# Shaping a nanobody against a DUF433 protein

The target was a bacterial DUF433 domain-containing protein.

Target sequence: MTAYSNIIKINPNKRFGKPCIRETRITVYDVLKYLASGMQIEQIIDDFPELTKEDISACLAFAADREHKLQYA

Starting nanobody, numbered sequentially along the chain: QVQLQESGGGLEQAGDSLRLSCAASGLTHRRGGMGWFRQAPGKEREFVAYINDILDEIYYTNSVKGRFTISRDNAKNTVYLQMNSLKPEDTAVYYCARIYPFRDVTDPANVKYWGQGTQVTVSS

Predicted structure:
């Protein structure tokens, strides 16, 4: 489950160490909030033109991996 | 085609209140980053207020905090600016804006779509 590791970066000096997409300040949480609000991928990219469909998929993969790990904690 | 149409501008006395409305059409979605800028005669457009209801974010420029309130009615696809305790220095053309999130929202360069503007004049 490392499909996101080249895309999702954690930098303690950026956004308080929240997982961000590539070199942007956009967090996985921000993308998940847009998805949960009912936005389609194309609508998200309209608001965040820095992002690609692959980036959004990486946010979902990151969240899925985190959920999987929580099941065994 | 995206259209942002402001309404509610006018002439007011200092201390009075005024509510601006911004009706939006043609956007790919009706939520996300919206705001207000203003331009006084001989000055550059300056940021007033920002709302992103997906991310639960509201920001104001310091000179209007406590006096102005930005809000949104998504059913009507309308953004409001409630302007209380008006001062002569609030005199300007007020522009509704669709703003890219996570950029400097106070920078006009990060505005995707501008409205036509509505004049607000506050006399002492």
């Amino acid at each position: 489950m490392t499909a996101y590791s080249n895309i999702i970066k954690i930098n303690p000096n950026k956004r308080f160490g929240k997982p961000c997409i590539r070199e942007t300040r956009i967090t996985v949480y921000d993308v998940l909030k847009y998805l949960a609000s009912g936005m389609q991928i194309e609508q998200i990219i309209d608001d965040f033109p820095e992002l690609t469909k692959e980036d959004i998929s990486a946010c979902l993969a990151f969240a899925a991996d985190r959920e999987h790990k929580l099941q065994y904690a | 085609q995206v259209q942002l149409q402001e309404s509610g501008g006018g002439l007011e006395q200092a201390g009075d209140s005024l509510r601006l409305s911004c009706a939006a059409s043609g956007l790919t979605h009706r939520r996300g980053g919206m705001g207000w800028f203003r331009q006084a005669p001989g000055k550059e457009r300056e940021f007033v207020a920002y709302i992103n209801d997906i991310l639960d974010e509201i920001y104001y420029t310091n000179s209007v905090k406590g006096r102005f309130t930005i809000s949104r009615d998504n059913a009507k696809n309308t953004v409001y600016l409630q302007m209380n305790s008006l001062k002569p220095e609030d005199t300007a053309v007020y522009y509704c804006a669709r703003i890219y999130p996570f950029r400097d929202v106070t920078d006009p360069a990060n505005v995707k779509y501008w409205g036509q503007g509505t004049q607000v004049t506050v006399s002492s």

All structures and changes in binding described here were predicted by computation, and none was confirmed by measurement.

## The CDR loops and the acidic target surface

The first candidate was T28L/N52M. In the binder's CDR1, T28 had hydrogen-bonded to and rested against target D46, with a backbone hydrogen bond to target Q43. In CDR2, N52 had hydrogen-bonded to target Y34. Predicted binding improved, and this candidate became the parent for further mutations. L28 kept the backbone bond and lay against target E42, Q43 and D46, while M52 packed against Y34. Nonpolar contact may have outweighed the lost hydrogen bonds, though neither mutation was tested alone.

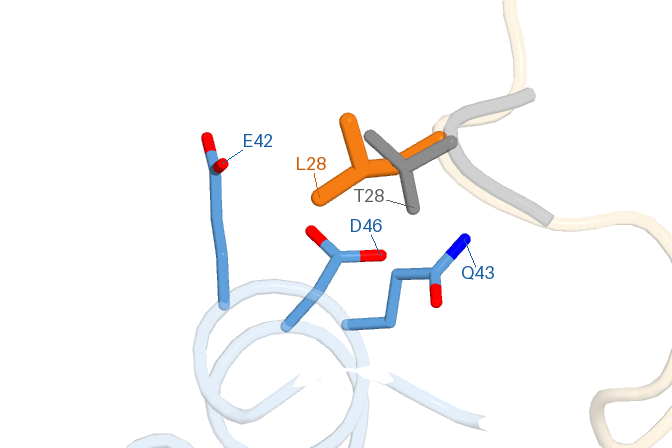
T28L beside target E42, Q43 and D46, with the old side chain gray, the new one orange and target residues blue. Dashes in these pictures mark polar contacts in a single prediction; the text counts only contacts that most of the models share.

L28T/F102G restored threonine beside target E42, Q43 and D46 and removed a CDR3 ring that had touched target R15, D30 and F48. The change was predicted to hurt binding badly. No reliable binding arrangement emerged. Threonine had been tolerated in the starting design, so suspicion fell on glycine, which can make a loop too flexible.

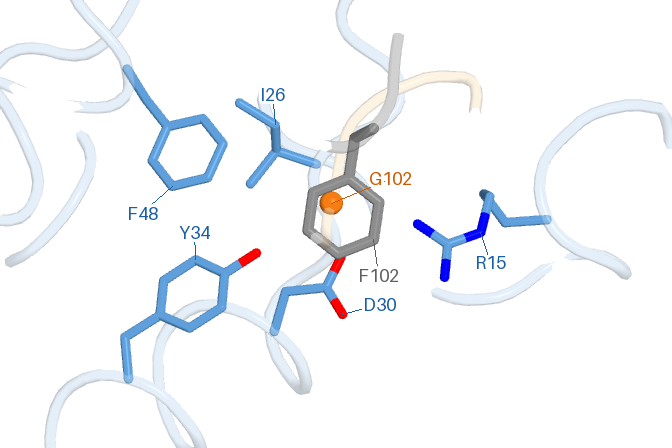
F102G among target R15, I26, D30, Y34 and F48.

In L55G/R103P/K112L, the original leucine had touched target D30 and Y34, and the arginine had formed a salt bridge with target E50. The lysine had bound both the side chain and the backbone of target D46. Computed binding went down sharply, and the nanobody could not be placed with confidence. Removing positive charges that faced acidic residues was a plausible cause, as were the lost leucine and the constraint of proline.

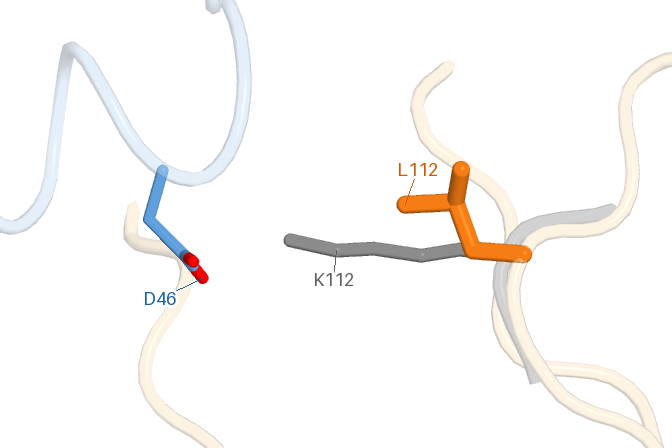
K112L near target D46, with the candidate laid onto the parent's pose.

I54Y/L55F put aromatic rings into CDR2, where I54 had contacted target K33, Y34 and M39, and L55 had contacted target D30 and Y34. In the prediction, this pair fell far short of the parent. Its position on the target was uncertain, perhaps because the rings were too bulky to sit against the helix.

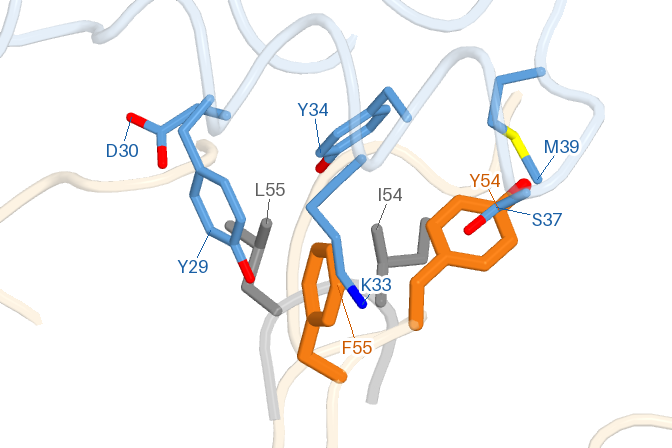
I54Y/L55F, overlaid on the parent's pose, near target D30, K33, Y34, S37 and M39.

G32P/I54V/F102W altered all three loops. Binder G32 had grazed target D47, I54 had met target K33, Y34 and M39, and F102 had met target R15, D30 and F48. The modelled complex seemed much more loosely bound and had no dependable geometry. A restricted backbone, reduced packing or crowding by tryptophan could each have been responsible.

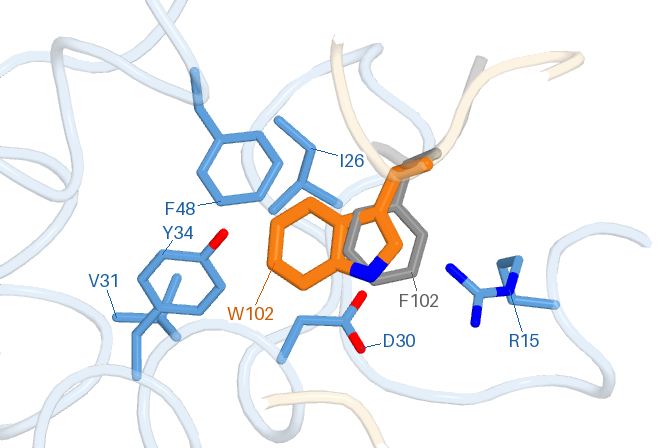
F102W among target R15, I26, D30, V31, Y34 and F48.

L28T/R31K/F102A replaced the leucine beside target E42, Q43 and D46, the arginine on target M39, and the phenylalanine against target R15, D30 and F48. The predicted grip tightened, and this candidate became the parent. T28 regained its hydrogen bond to target D46, K31 brushed target S37 and M39, and A102 lightly touched target R25, I26, D30 and F48. These contacts did not clearly explain the gain. Alanine may have fitted more easily than a ring while keeping the loop firmer than glycine would.

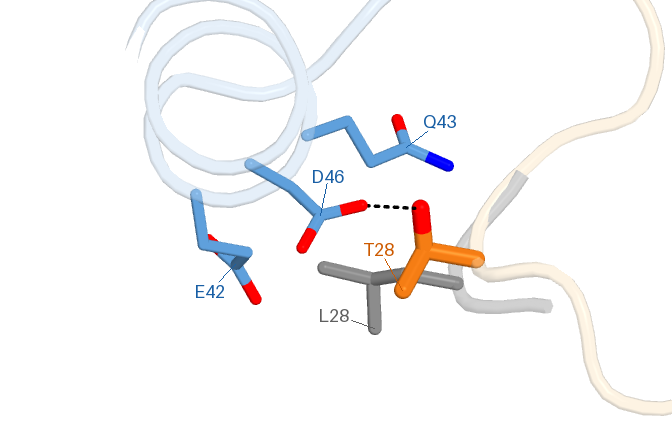
L28T beside target E42, Q43 and D46.

## The target's Y34 helix and P49 loop

I54V/L55G/Y100M came next. Binder I54 had covered target K33, Y34, S37 and M39, L55 had touched target D30 and K33, and Y100 had rested on target P49. Predicted binding weakened greatly relative to the parent, leaving no trustworthy contacts to inspect. Shortening both CDR2 side chains probably removed useful packing, although the methionine could also have contributed.

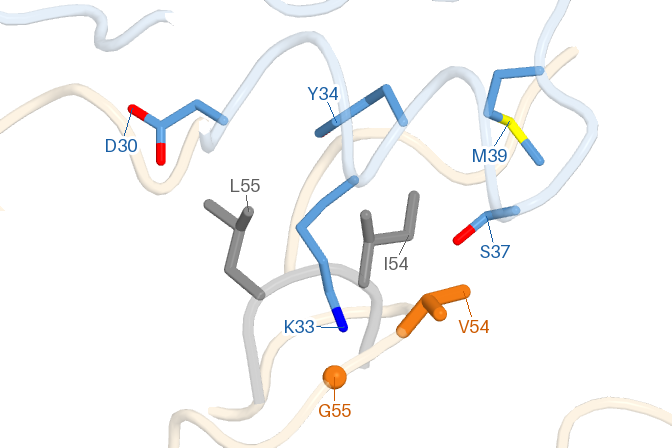
I54V/L55G, laid onto the parent's pose, beside target D30, K33, Y34, S37 and M39.

H29Y/M52Y/A102W enlarged a residue in each loop. Binder H29 had nestled against target M39, Q43 and D47 and hydrogen-bonded to D47. M52 had touched target Y34, and A102 had skimmed target R25, I26, D30 and F48. The change was predicted to harm binding severely. No convincing complex formed, which suggested that the interface lacked room for these rings together.

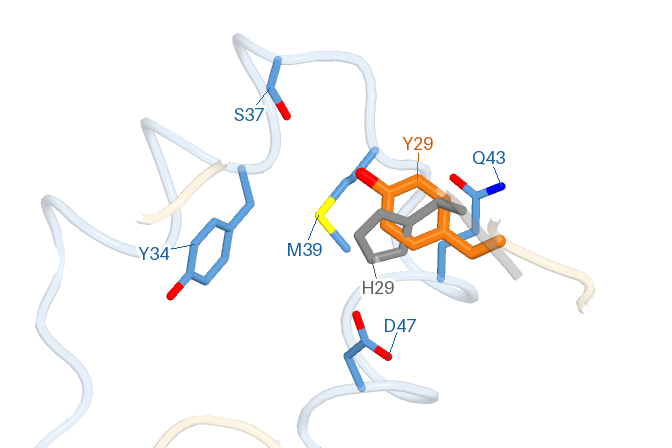
H29Y near target Y34, S37, M39, Q43 and D47.

T28R/Y100H/P101N replaced the threonine bonded to target Q43 and D46, the tyrosine on target P49, and the proline against target D47 and F48. Expected binding dropped steeply, and the nanobody's placement was unresolved. Losing proline may have cost CDR3 both shape and nonpolar contact, but its share could not be separated from the others.

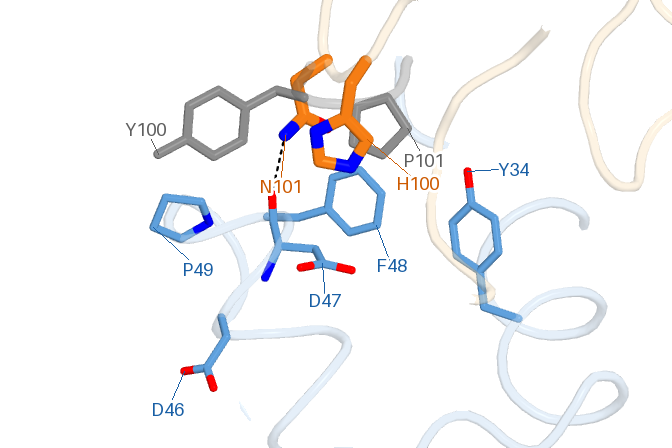
Y100H/P101N near target Y34, D46, D47, F48 and P49.

I54V/L55I exchanged one aliphatic residue for another at each position. I54 had contacted target K33, Y34, S37 and M39, and L55 had contacted target D30 and K33. The candidate underperformed the parent by a wide predicted margin. V54 no longer reached target S37 or M39, and I55 touched only D30. This surface evidently depended on side-chain length and branching as well as hydrophobicity.

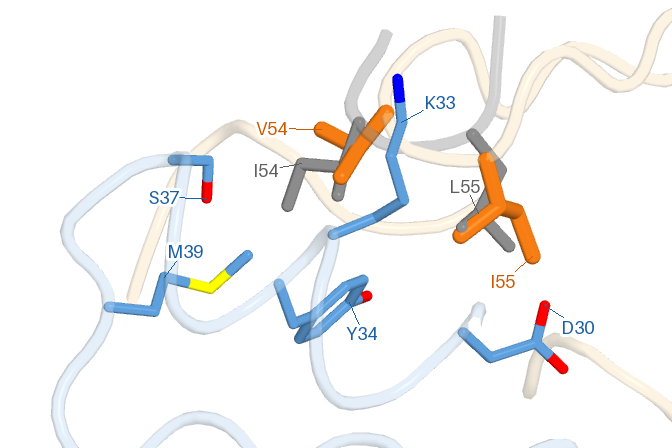
I54V/L55I against target D30, K33, Y34, S37 and M39.

I54T/P101V/K112H changed that same isoleucine, the proline on target D47 and F48, and the lysine paired with target D46. The computed complex appeared far more loosely bound, with no well-defined orientation. Threonine is shorter and more polar than isoleucine, valine lacks proline's ring, and histidine is mostly uncharged, so several losses may have added up.

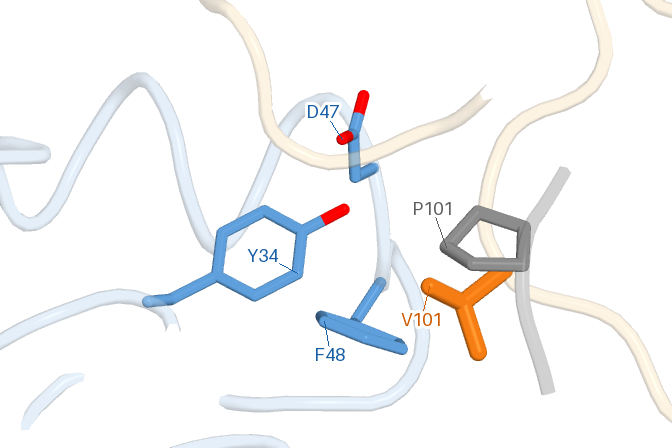
P101V near target Y34, D47 and F48, superimposed on the parent's pose.

## CDR1 and the surrounding contacts

T28L/K31R replaced the threonine bonded to target Q43 and D46 and the lysine that only grazed target S37 and M39. The modelled hold on the target tightened, making this the new parent. L28 kept the backbone bond to Q43 and the packing on D46. R31 lay against target M39 and hydrogen-bonded to the backbone of S37, plausibly because arginine reaches farther than lysine. This design differed from the first candidate only by F102A, so the successive gains since then supported alanine over phenylalanine.

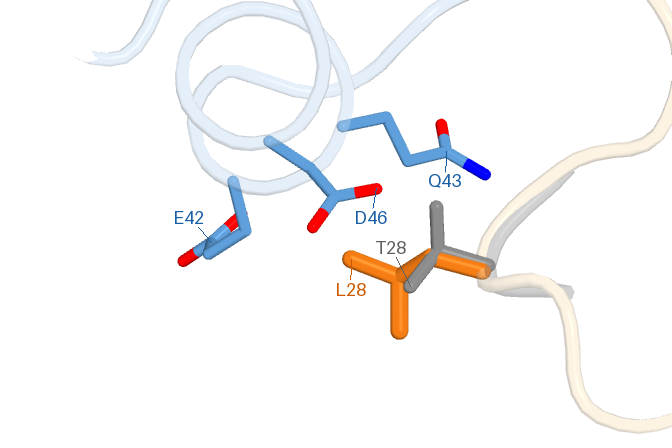
T28L beside target E42, Q43 and D46.

R31Y/L55R/K112I removed the arginine at target S37 and M39, the leucine on target D30, K33 and Y34, and the lysine at target D46. Binding was predicted to be much weaker than the parent's, and no credible pose was found. Isoleucine could not preserve the salt bridge, and R55 may have been repelled by target K33.

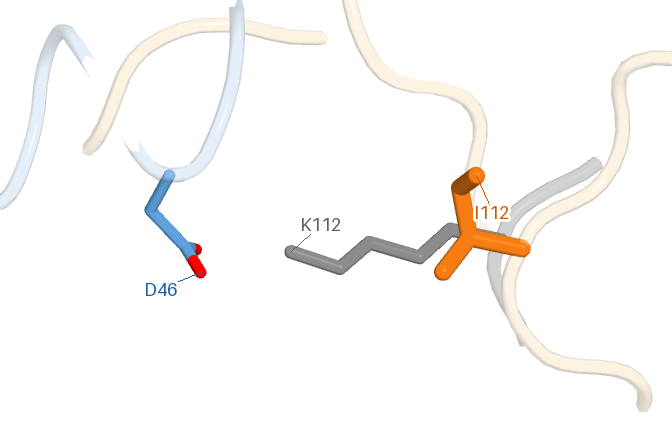
K112I near target D46, overlaid on the parent's pose.

In L28W/L55I/P101A, the original L28 had contacted target Q43 and D46, L55 had met target D30, K33 and Y34, and P101 had met target D47 and F48. The change hurt computed binding greatly and left the contacts undetermined. L55I and the loss of P101 had both appeared in earlier setbacks, so the tryptophan was not necessarily to blame.

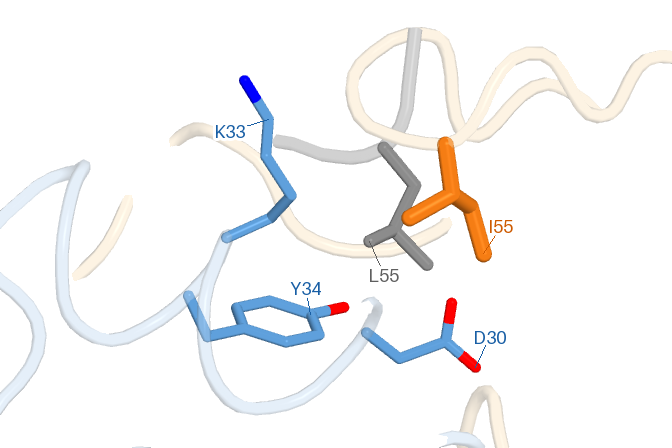
L55I beside target D30, K33 and Y34.

G32F/L55N replaced a glycine that had brushed target Y34 and D47, along with the leucine on target D30, K33 and Y34. Predicted binding fell a long way, and the nanobody had no clear placement. Phenylalanine may have lacked space, while polar asparagine was probably a poor substitute against the target's tyrosine ring.

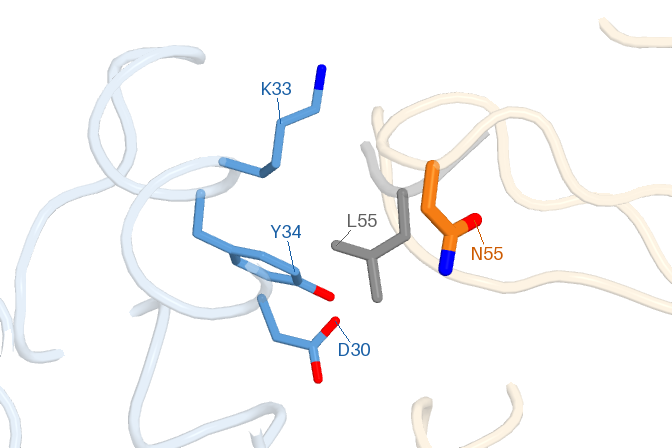
L55N beside target D30, K33 and Y34.

D56V/Y100F changed the aspartate that had formed a salt bridge with target K33 and the tyrosine on target P49. The candidate roughly matched the parent in predicted binding and was not carried forward. V56 made no steady target contact, while F100 still rested on P49. The salt bridge and the tyrosine hydroxyl therefore seemed dispensable, unless opposing effects had cancelled.

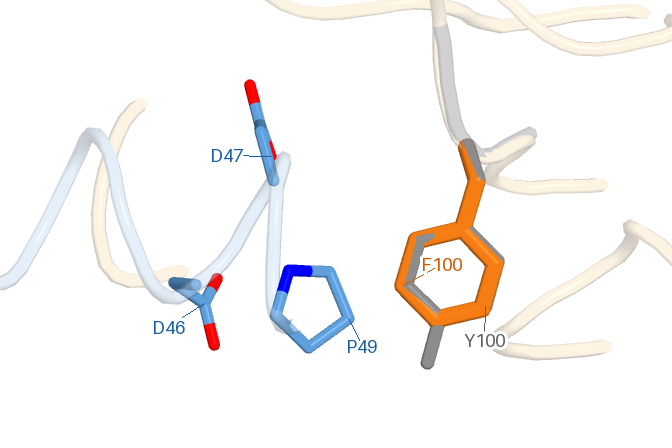
Y100F near target D46, D47 and P49.

H29Y/R31T replaced the histidine against target M39, Q43 and D47 and the arginine at target S37 and M39. The modelled complex seemed far less tightly bound. Y29 kept the histidine's partners and added packing and a hydrogen bond to target Y34. However, T31 lost the S37 bond and scarcely reached M39, and binder A102 lost its contact with target I26. The larger ring may have shifted the nanobody, gaining local contacts at a cost elsewhere.

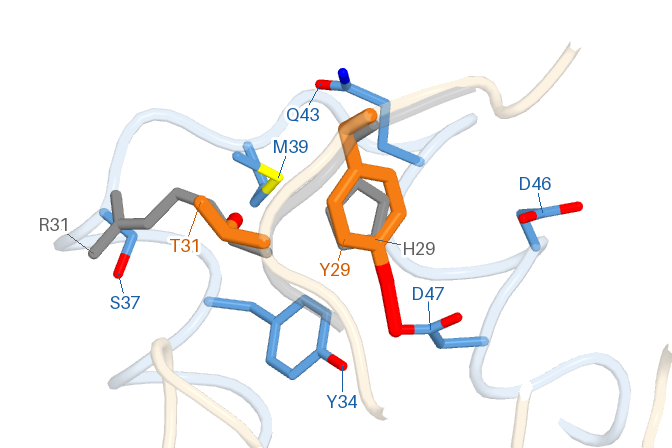
H29Y/R31T among target Y34, S37, M39, Q43, D46 and D47.

## The whole interface

The best design was the parent produced by T28L/K31R. It differed from the starting nanobody by T28L/N52M/F102A and was predicted to bind far better, with a confidently modelled interface.

Final sequence: QVQLQESGGGLEQAGDSLRLSCAASGLLHRRGGMGWFRQAPGKEREFVAYIMDILDEIYYTNSVKGRFTISRDNAKNTVYLQMNSLKPEDTAVYYCARIYPARDVTDPANVKYWGQGTQVTVSS

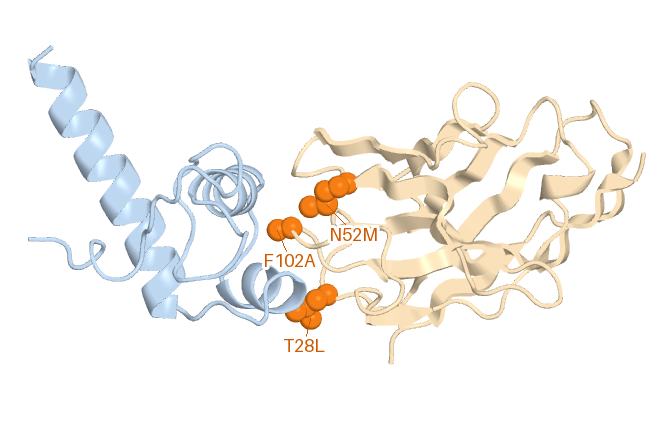
The final complex, with the target pale blue, the binder pale orange and side chains that differ from the start as orange spheres.

The predictions favored closely fitted nonpolar side chains around the target's Y34 helix: binder M52, I54 and L55. Along the acidic stretch, the best design paired binder K112, R98 and R103 with target D46, D47 and E50, respectively, although R98 was never varied. In CDR1, the preferred set was L28 against target D46, H29 bonded to target D47, and R31 reaching the backbone of target S37. In CDR3, it was an aromatic ring at 100 on target P49, proline at 101 against target D47 and F48, and a small alanine at 102 beside target I26.

The predictions disfavored every candidate that changed binder I54, L55, P101 or K112, replaced G32, put tyrosine at 29, or put glycine or tryptophan at 102. Because those mutations came in groups, the warnings applied most firmly to the combinations tried. Overall, the models rewarded a close fit with the positive charges kept in place, and gave no support to adding aromatic bulk.